# Designing a minibinder for an OstA-like protein

The target is an OstA-like protein from Flavobacteriales, possibly a single domain of it.

Target sequence: MKNLKLLSTFLLVLCSHLIFSQQKSNDDTLNFKGDNSKRNLKEKITVFTGNVSLSSKSISFENAEKVIVDEKANEVKIYKPQNFKIIHVEGLSKTGKNPEDVIIYNTKTKIVSI

Starting binder sequence: MEDFKELAERFKRELKTYFKSKGMKVNFVLKLAPPDPNDDTEYAYLSGEFKNKGTPRRAFLRFDRKAMERFLQ

Structure prediction before any mutation:
Amino acid sequence: MKNLKLLSTFLLVLCSHLIFSQQKSNDDTLNFKGDNSKRNLKEKITVFTGNVSLSSKSISFENAEKVIVDEKANEVKIYKPQNFKIIHVEGLSKTGKNPEDVIIYNTKTKIVSI
Amino acid sequence: MEDFKELAERFKRELKTYFKSKGMKVNFVLKLAPPDPNDDTEYAYLSGEFKNKGTPRRAFLRFDRKAMERFLQ
């Protein structure tokens, strides 16, 4: 009885993963490359440092000094990127007098702020 | 509805004015995408450099009508 329940539960989880994978929405998955990363699980913040790069459907860049991913704010802060490209975004916004050489990408709205 | 070329030229001017107000020197070249039989969306490209304190950074930016209009509002 217990073994049949465990097997059934395991199969349901596998099926859920397969169905979810096939029905994947067109979310732009961001896979950063960098020399180091550090994640704060409590605050849901990831900091990438050292020659940070990204290639995505929306934006791309090379050799950024630092990238801060704030999952709670849906923001990616990109510090001093090279060869910054806008490929497909919903808009461009103004940051005003915010720090120089930082670009903010909102992953929910798909708006780039510079 | 504003002509796409005129919109893109206005967007380039306003973006340049915005960067200048931040103390940045910009040198963008505007090009319009050639027609694509598989995609009737019109695109404008801004490419070039912007620099602050003499450290130039390259950018290649592509915009459709909606993105440019959102900036200009």
């Amino acid at each position: 009885m217990k073994n049949l329940k465990l097997l059934s539960t395991f199969l349901l989880v596998l099926c859920s993963h397969l169905i979810f994978s096939q029905q994947k929405s067109n979310d732009d998955t961001l896979n950063f490359k960098g020399d180091n990363s550090k994640r704060n699980l409590k605050e849901k913040i990831t900091v990438f440092t050292g020659n940070v790069s990204l290639s995505s459907k929306s934006i791309s860049f090379e050799n950024a000094e630092k990238v801060i991913v704030d999952e709670k704010a849906n923001e990616v802060k990109i510090y001093k990127p090279q060869n910054f490209k806008i490929i497909h975004v919903e808009g461009l916004s103004k940051t005003g007098k915010n720090p120089e050489d930082v670009i903010i990408y909102n992953t929910k709205t798909k708006i780039v702020s510079i | 509805m504003e002509d796409f070329k005129e919109l893109a030229e206005r967007f380039k001017r306003e973006l340049k004015t915005y960067f200048k107000s931040k103390g940045m020197k910009v040198n963008f070249v505007l090009k319009l995408a050639p027609p694509d039989p598989n995609d009737d969306t019109e695109y404008a490209y801004l490419s070039g450099e912007f620099k602050n304190k003499g450290t130039p950074r390259r950018a290649f930016l592509r915009f459709d009508r909606k993105a440019m209009e959102r900036f200009l509002q």

Every structure and binding outcome here is a computed prediction, not an experimental measurement.

## Helix 1 and strand 3 of the binder

Problem: Would Y18L+A59P change the binder's predicted binding relative to the template (the best design so far, initially the starting one)?

Solution: Yes, it is predicted to bind far more weakly. Binder Y18, in helix 1, rests against target K94 and I114 and hydrogen-bonds to the backbone of T95, G96 and I114. A59, in strand 3, only grazes target F84. The variant cannot be placed reliably. Leucine lacks tyrosine's hydroxyl and proline can distort a strand, so either mutation could be responsible.

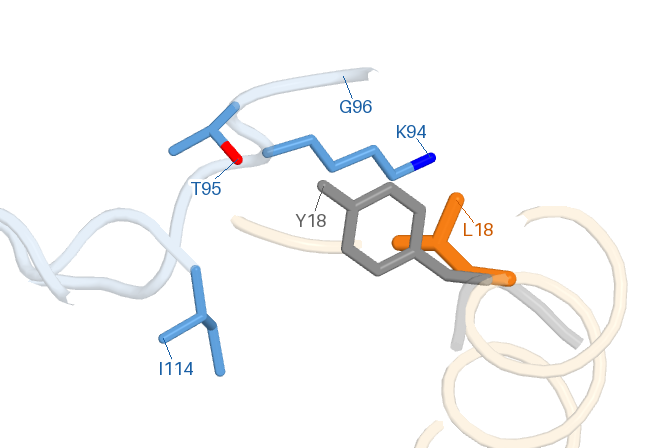
Y18L overlaid on the template's pose near target K94, T95, G96 and I114, with the old side chain gray, the new one orange and target residues blue. These views use one predicted model apiece and draw its polar contacts as dashes; the text counts only contacts that most of the models share.

Problem: Does the R62P variant outperform the template in predicted binding?

Solution: No, it underperforms badly. Binder R62, in strand 3, pairs backbone to backbone with target I86 and also hydrogen-bonds to the I87 backbone. No dependable pose emerges with proline, which removes both the arginine side chain and the backbone NH used in strand pairing. Either loss may matter.

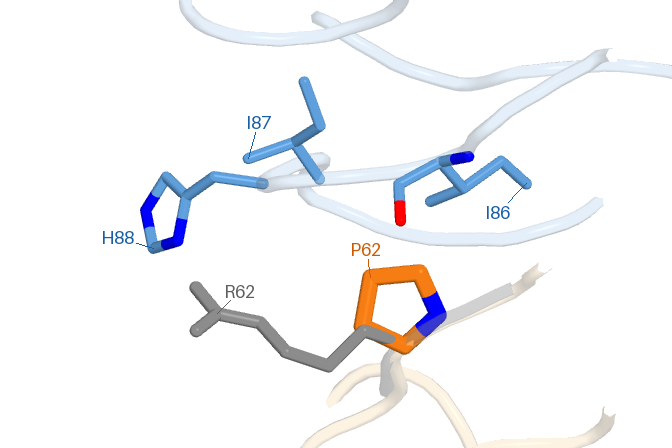
R62P overlaid on the template's pose, beside target I86, I87 and H88.

Problem: True or false: F11R would boost the binder's predicted affinity.

Solution: False; predicted affinity goes down. Binder F11, in helix 1, lies against target L92, while the variant's placement is uncertain. A charged arginine is probably a poor partner for that hydrophobic side chain.

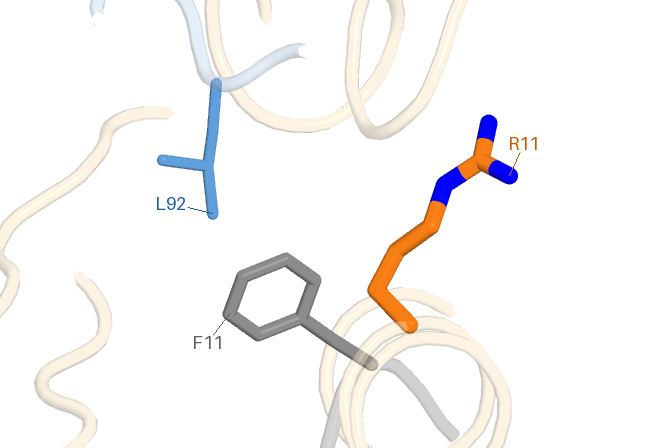
F11R next to target L92.

Problem: Would K22R make any difference to modelled binding?

Solution: Yes, the model has it binding more weakly. Binder K22, in helix 1, hydrogen-bonds to target T95 and the backbone of I114. Arginine keeps the positive charge, yet yields no trustworthy pose. Its broader tip may fit less well, though no new contacts are available to confirm this.

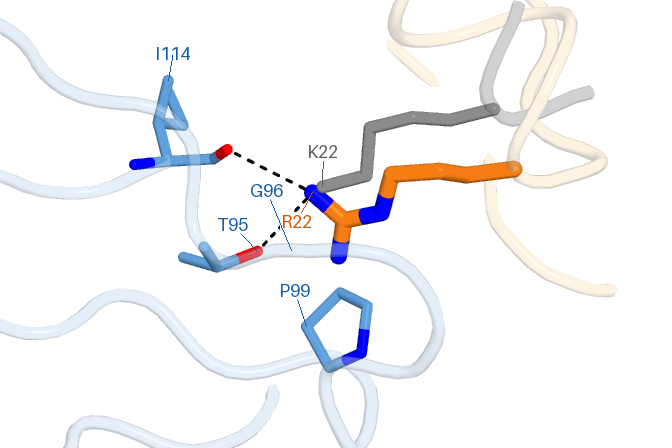
K22R with target T95, G96, P99 and I114.

Problem: Is the Y18R+K22E variant expected to outperform the template?

Solution: No, it is expected to fall far short. Binder Y18 and K22 together engage target K94 to G96 and I114, and the variant finds no convincing pose. Losing the aromatic ring or reversing the lysine's charge could each disrupt this patch; their effects cannot be separated.

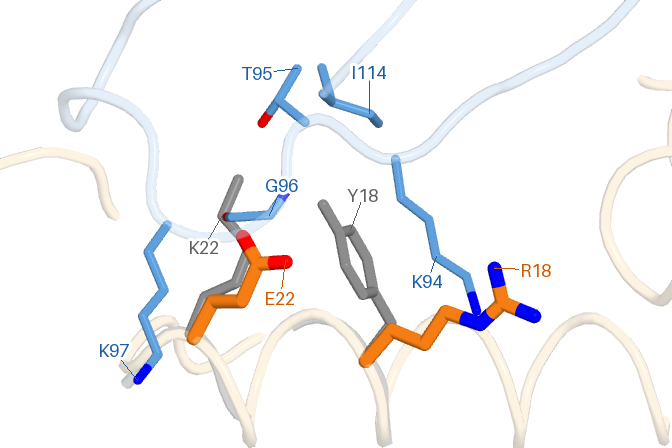
Y18R+K22E overlaid on the template's pose, near target K94, T95, G96, K97 and I114.

## Helix 2, strand 3 and the binder's loops

Problem: True or false: A59Y+R70H would raise the computed affinity.

Solution: True, computed affinity rises sharply. In strand 3, where alanine only brushes target F84, Y59 sits against both F84 and I103. In helix 2, H70 keeps arginine's contacts with target G91 and I111, but hydrogen-bonds to the backbone of L92 instead of E90. Binder L61 also reaches target F84, and binder F71 gains a backbone hydrogen bond with target L92.

Greater hydrophobic coverage and a closer fit of helix 2 are both plausible causes, so neither mutation alone gets the credit. This variant becomes the template.

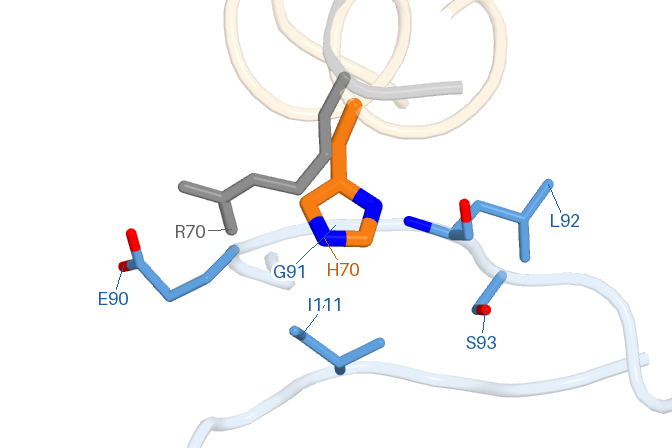
R70H with target E90, G91, L92, S93 and I111.

Problem: Would Y43I+F63P leave the binder with a different predicted grip on the target?

Solution: Yes, a much weaker one. Binder Y43, in a loop, only skims target H88, and isoleucine makes no lasting contact. F63, in strand 3, nestles against target I86 and L92, whereas proline merely grazes L92. Binder L61 loses target F84, although binder F60 picks up target K85. Losing F63's hydrophobic ring seems the likelier cause, but it is not tested alone.

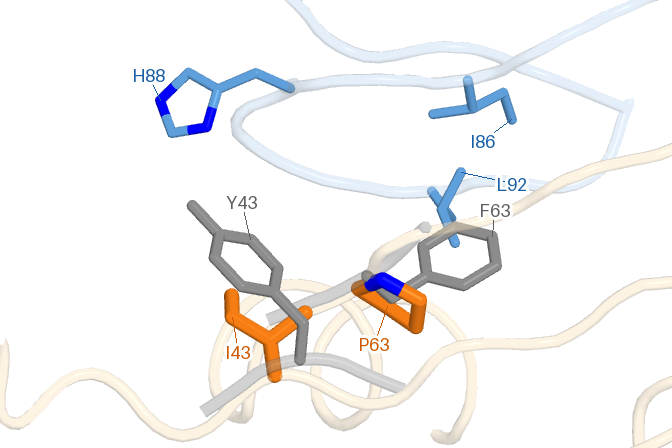
F63P+Y43I with target I86, H88 and L92.

Problem: Does the A33G variant outperform the template in modelled binding?

Solution: No, they are modelled to perform alike. Neither residue at this binder loop position touches the target consistently, so the methyl group is probably dispensable. Binder F60 gains a contact with target K85 without evident benefit, and the template stays.

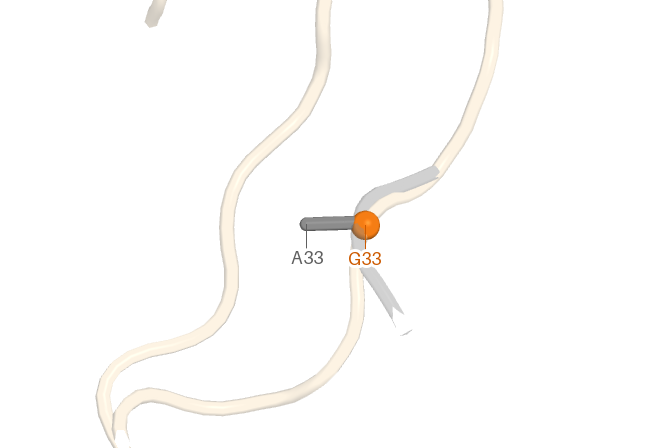
A33G, with no target residue close enough to be drawn.

Problem: True or false: R57A+F71Y would boost predicted affinity.

Solution: False; predicted affinity drops steeply. Binder R57, in strand 3, lies along target K80 and Q82 and forms a salt bridge with D101; alanine manages only a faint contact with P81. In helix 2, Y71 keeps phenylalanine's packing against target L92 and K94 but loses the backbone hydrogen bond with L92. Both losses could contribute.

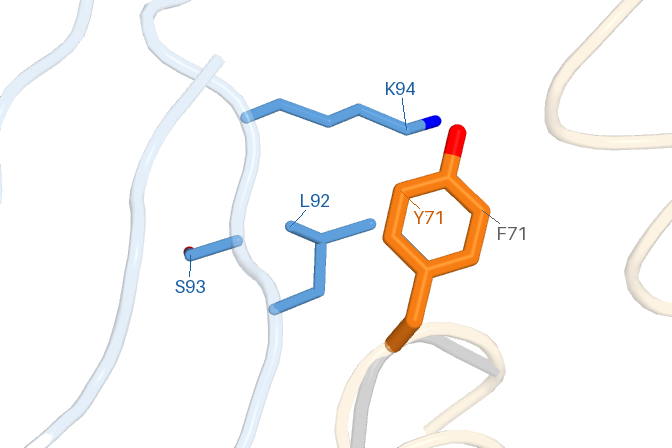
F71Y, from the double variant, with target L92, S93 and K94.

Problem: Would F71Y on its own alter predicted binding?

Solution: Yes, it weakens it. The ring again meets target L92 and K94, and the backbone bond with L92 again disappears, even as binder L15 gains a contact with that leucine. The added hydroxyl may nudge helix 2 out of position. The double variant's larger drop suggests that R57A carries a cost of its own.

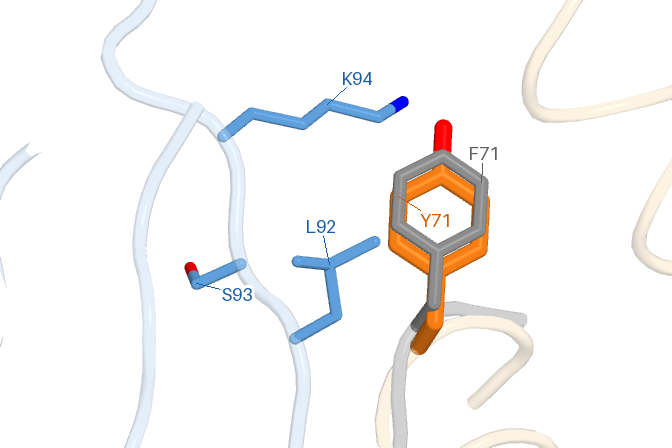
F71Y alone, with target L92, S93 and K94.

Problem: Is the F60H variant predicted to outperform the template?

Solution: No, the two are predicted to perform alike. In binder strand 3, histidine preserves phenylalanine's backbone hydrogen bonds with target F84 and I86 and adds a contact with K85. This position seems to work mainly through its backbone, leaving room for a different ring. The mutation is not kept.

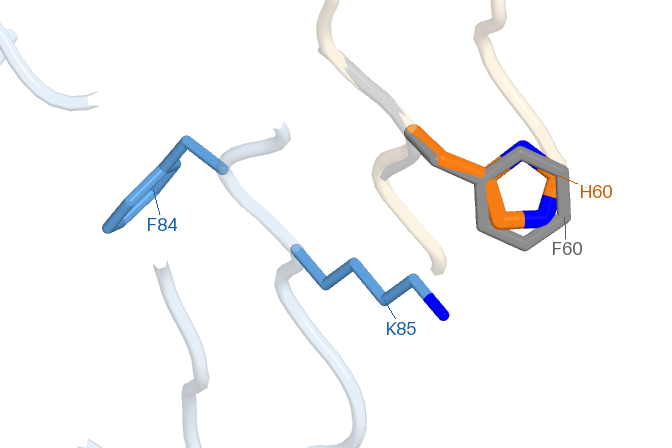
F60H beside target F84 and K85.

Problem: True or false: Y59Q+A67T would improve modelled affinity.

Solution: False; modelled affinity goes down. Binder Q59 still meets target F84 but loses tyrosine's contact with I103. In helix 2, A67 lightly touches target V89 through L92, while threonine hydrogen-bonds to the V89 backbone and presses on G91. Binder R57 also gains a hydrogen bond to the target's P81 backbone. The new bonds may not repay the lost aromatic packing, or threonine may itself fit poorly.

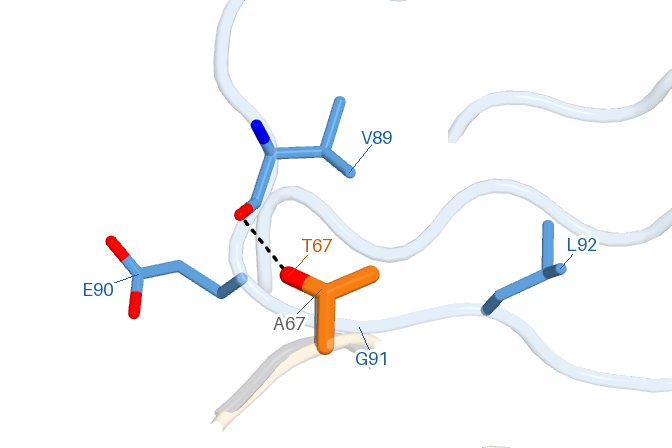
A67T with target V89, E90, G91 and L92.

Problem: Would R62A bind any differently from the template in the predictions?

Solution: Yes, far more weakly. Alanine keeps the backbone pairing with target I86 but loses arginine's hydrogen bond to the I87 backbone. Strand pairing alone thus appears insufficient at binder position 62, and the missing side chain may also explain part of proline's effect there.

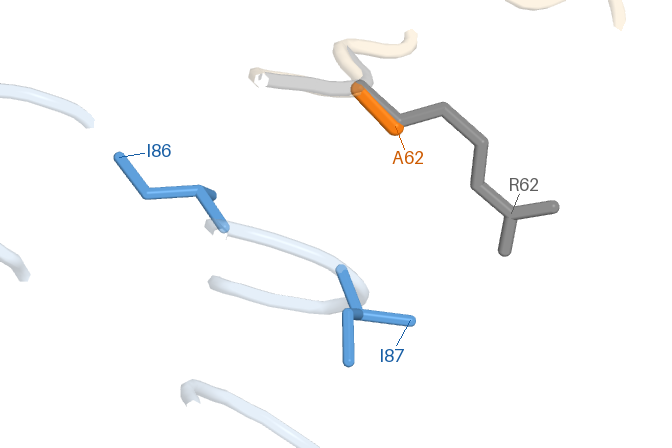
R62A with target I86 and I87, the old binder overlaid on the new pose.

Problem: Does the M24K variant outperform the template in computed binding?

Solution: Yes, it outperforms. Binder M24, in a loop, has no stable contact with the target, whereas lysine forms a salt bridge with target D101. Binder T55 also comes against target Q82, and binder Y59 trades target I103 for I114. A long, positive side chain within reach of the aspartate likely accounts for the gain. This variant becomes the template.

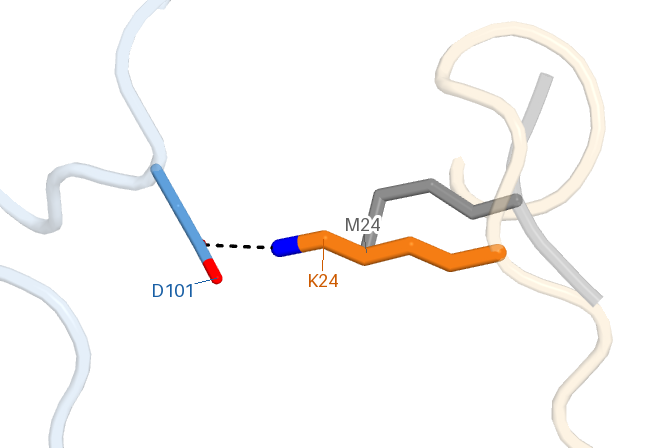
M24K with target D101.

## Along the binder's strand 3 and helix 2

Problem: True or false: F60Y would boost the expected affinity.

Solution: False; expected affinity stays level. Binder Y60, like phenylalanine, pairs through its backbone with target F84 and I86 and leans against K85. The hydroxyl adds no contact, which fits the tolerance seen with histidine. The template is unchanged.

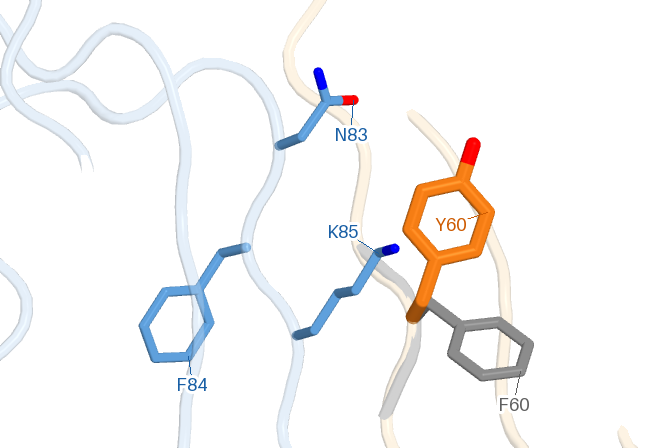
F60Y beside target N83, F84 and K85.

Problem: Would R57Q shift predicted binding away from the template's?

Solution: No, it is predicted to bind essentially no differently. Binder Q57 gives up arginine's contact with target K80 and replaces the salt bridge to D101 with a hydrogen bond. Unlike alanine, glutamine still reaches the aspartate. That may suffice, especially with binder K24 now supplying a positive charge. The template keeps R57.

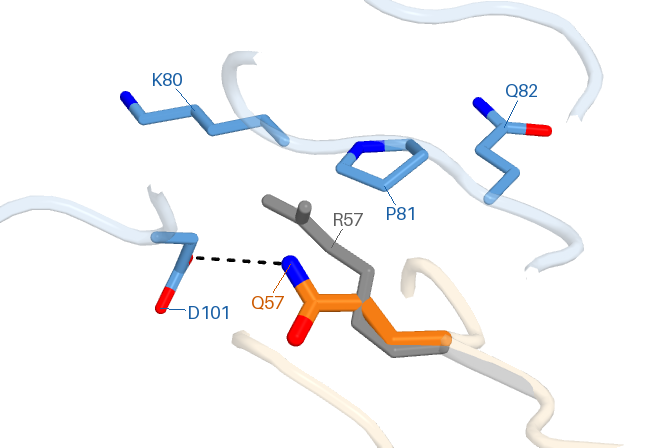
R57Q with target K80, P81, Q82 and D101.

Problem: Is the R57Y+F71E variant modelled to outperform the template?

Solution: No, it underperforms by a wide margin, and the pose shifts. Binder Y57 meets target Q22 instead of K80 and D101, while binder E71 meets target L6 instead of L92 and K94. Binder Y18 loses its hydrogen bond to target G96, and binder T55 leaves target Q82. Tyrosine cannot form the salt bridge and glutamate is ill suited to a leucine surface, so either could dislodge the binder.

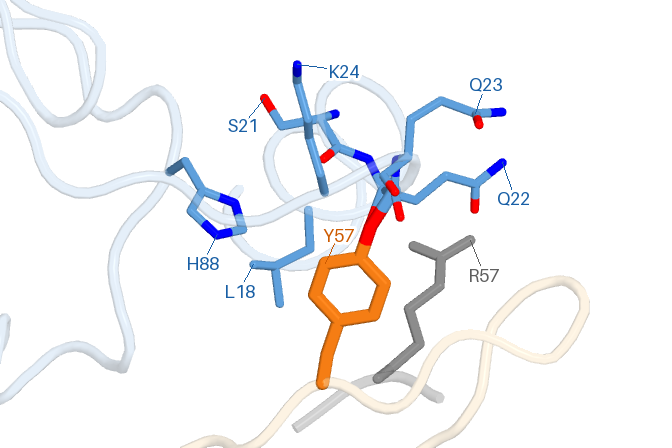
R57Y with target L18, S21, Q22, Q23, K24 and H88, the old binder overlaid on the new pose.

## The interface as a whole

The best design carries M24K+A59Y+R70H. It is predicted to bind far better than the starting design, through a confidently modelled interface.

Final binder sequence: MEDFKELAERFKRELKTYFKSKGKKVNFVLKLAPPDPNDDTEYAYLSGEFKNKGTPRRYFLRFDRKAMEHFLQ

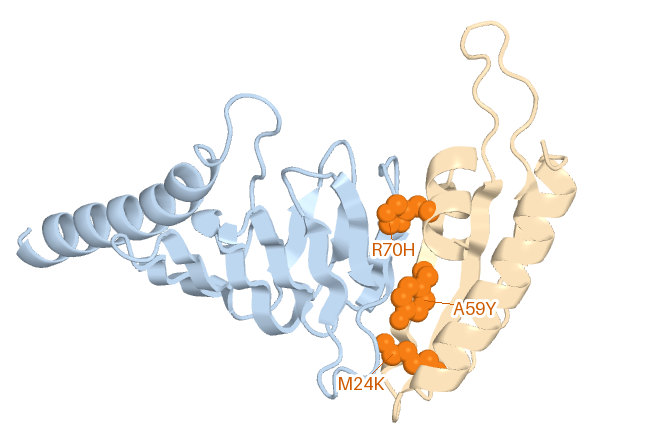
The final complex, with the target pale blue, the binder pale orange and the side chains that differ from the start as orange spheres.

The predictions favor a binder strand that pairs with target Q82, F84 and I86 through the backbones of positions 58, 60 and 62. Position 60 accepts phenylalanine, histidine or tyrosine, while position 62 does best with arginine, which also reaches the target's I87 backbone.

Around that strand, they favor aromatic side chains on hydrophobic target residues: binder F11, F63 and F71 against L92, and binder Y18, F19 and Y59 against I114. Binder H70 covers target G91 and I111, though its benefit is seen only together with Y59.

At the polar edges, the predictions favor lysine at binder position 22 for target T95 and lysine at 24 for target D101. Position 57 can hold arginine or, with K24 present, glutamine. The binder's K66 salt bridge to target E90 is retained but untested.

They argue against proline in strand 3, charged replacements for the interface aromatics, arginine at 22, tyrosine at 71, and trimming R57 or R62 to alanine, with the caution that several of these are seen only in double variants.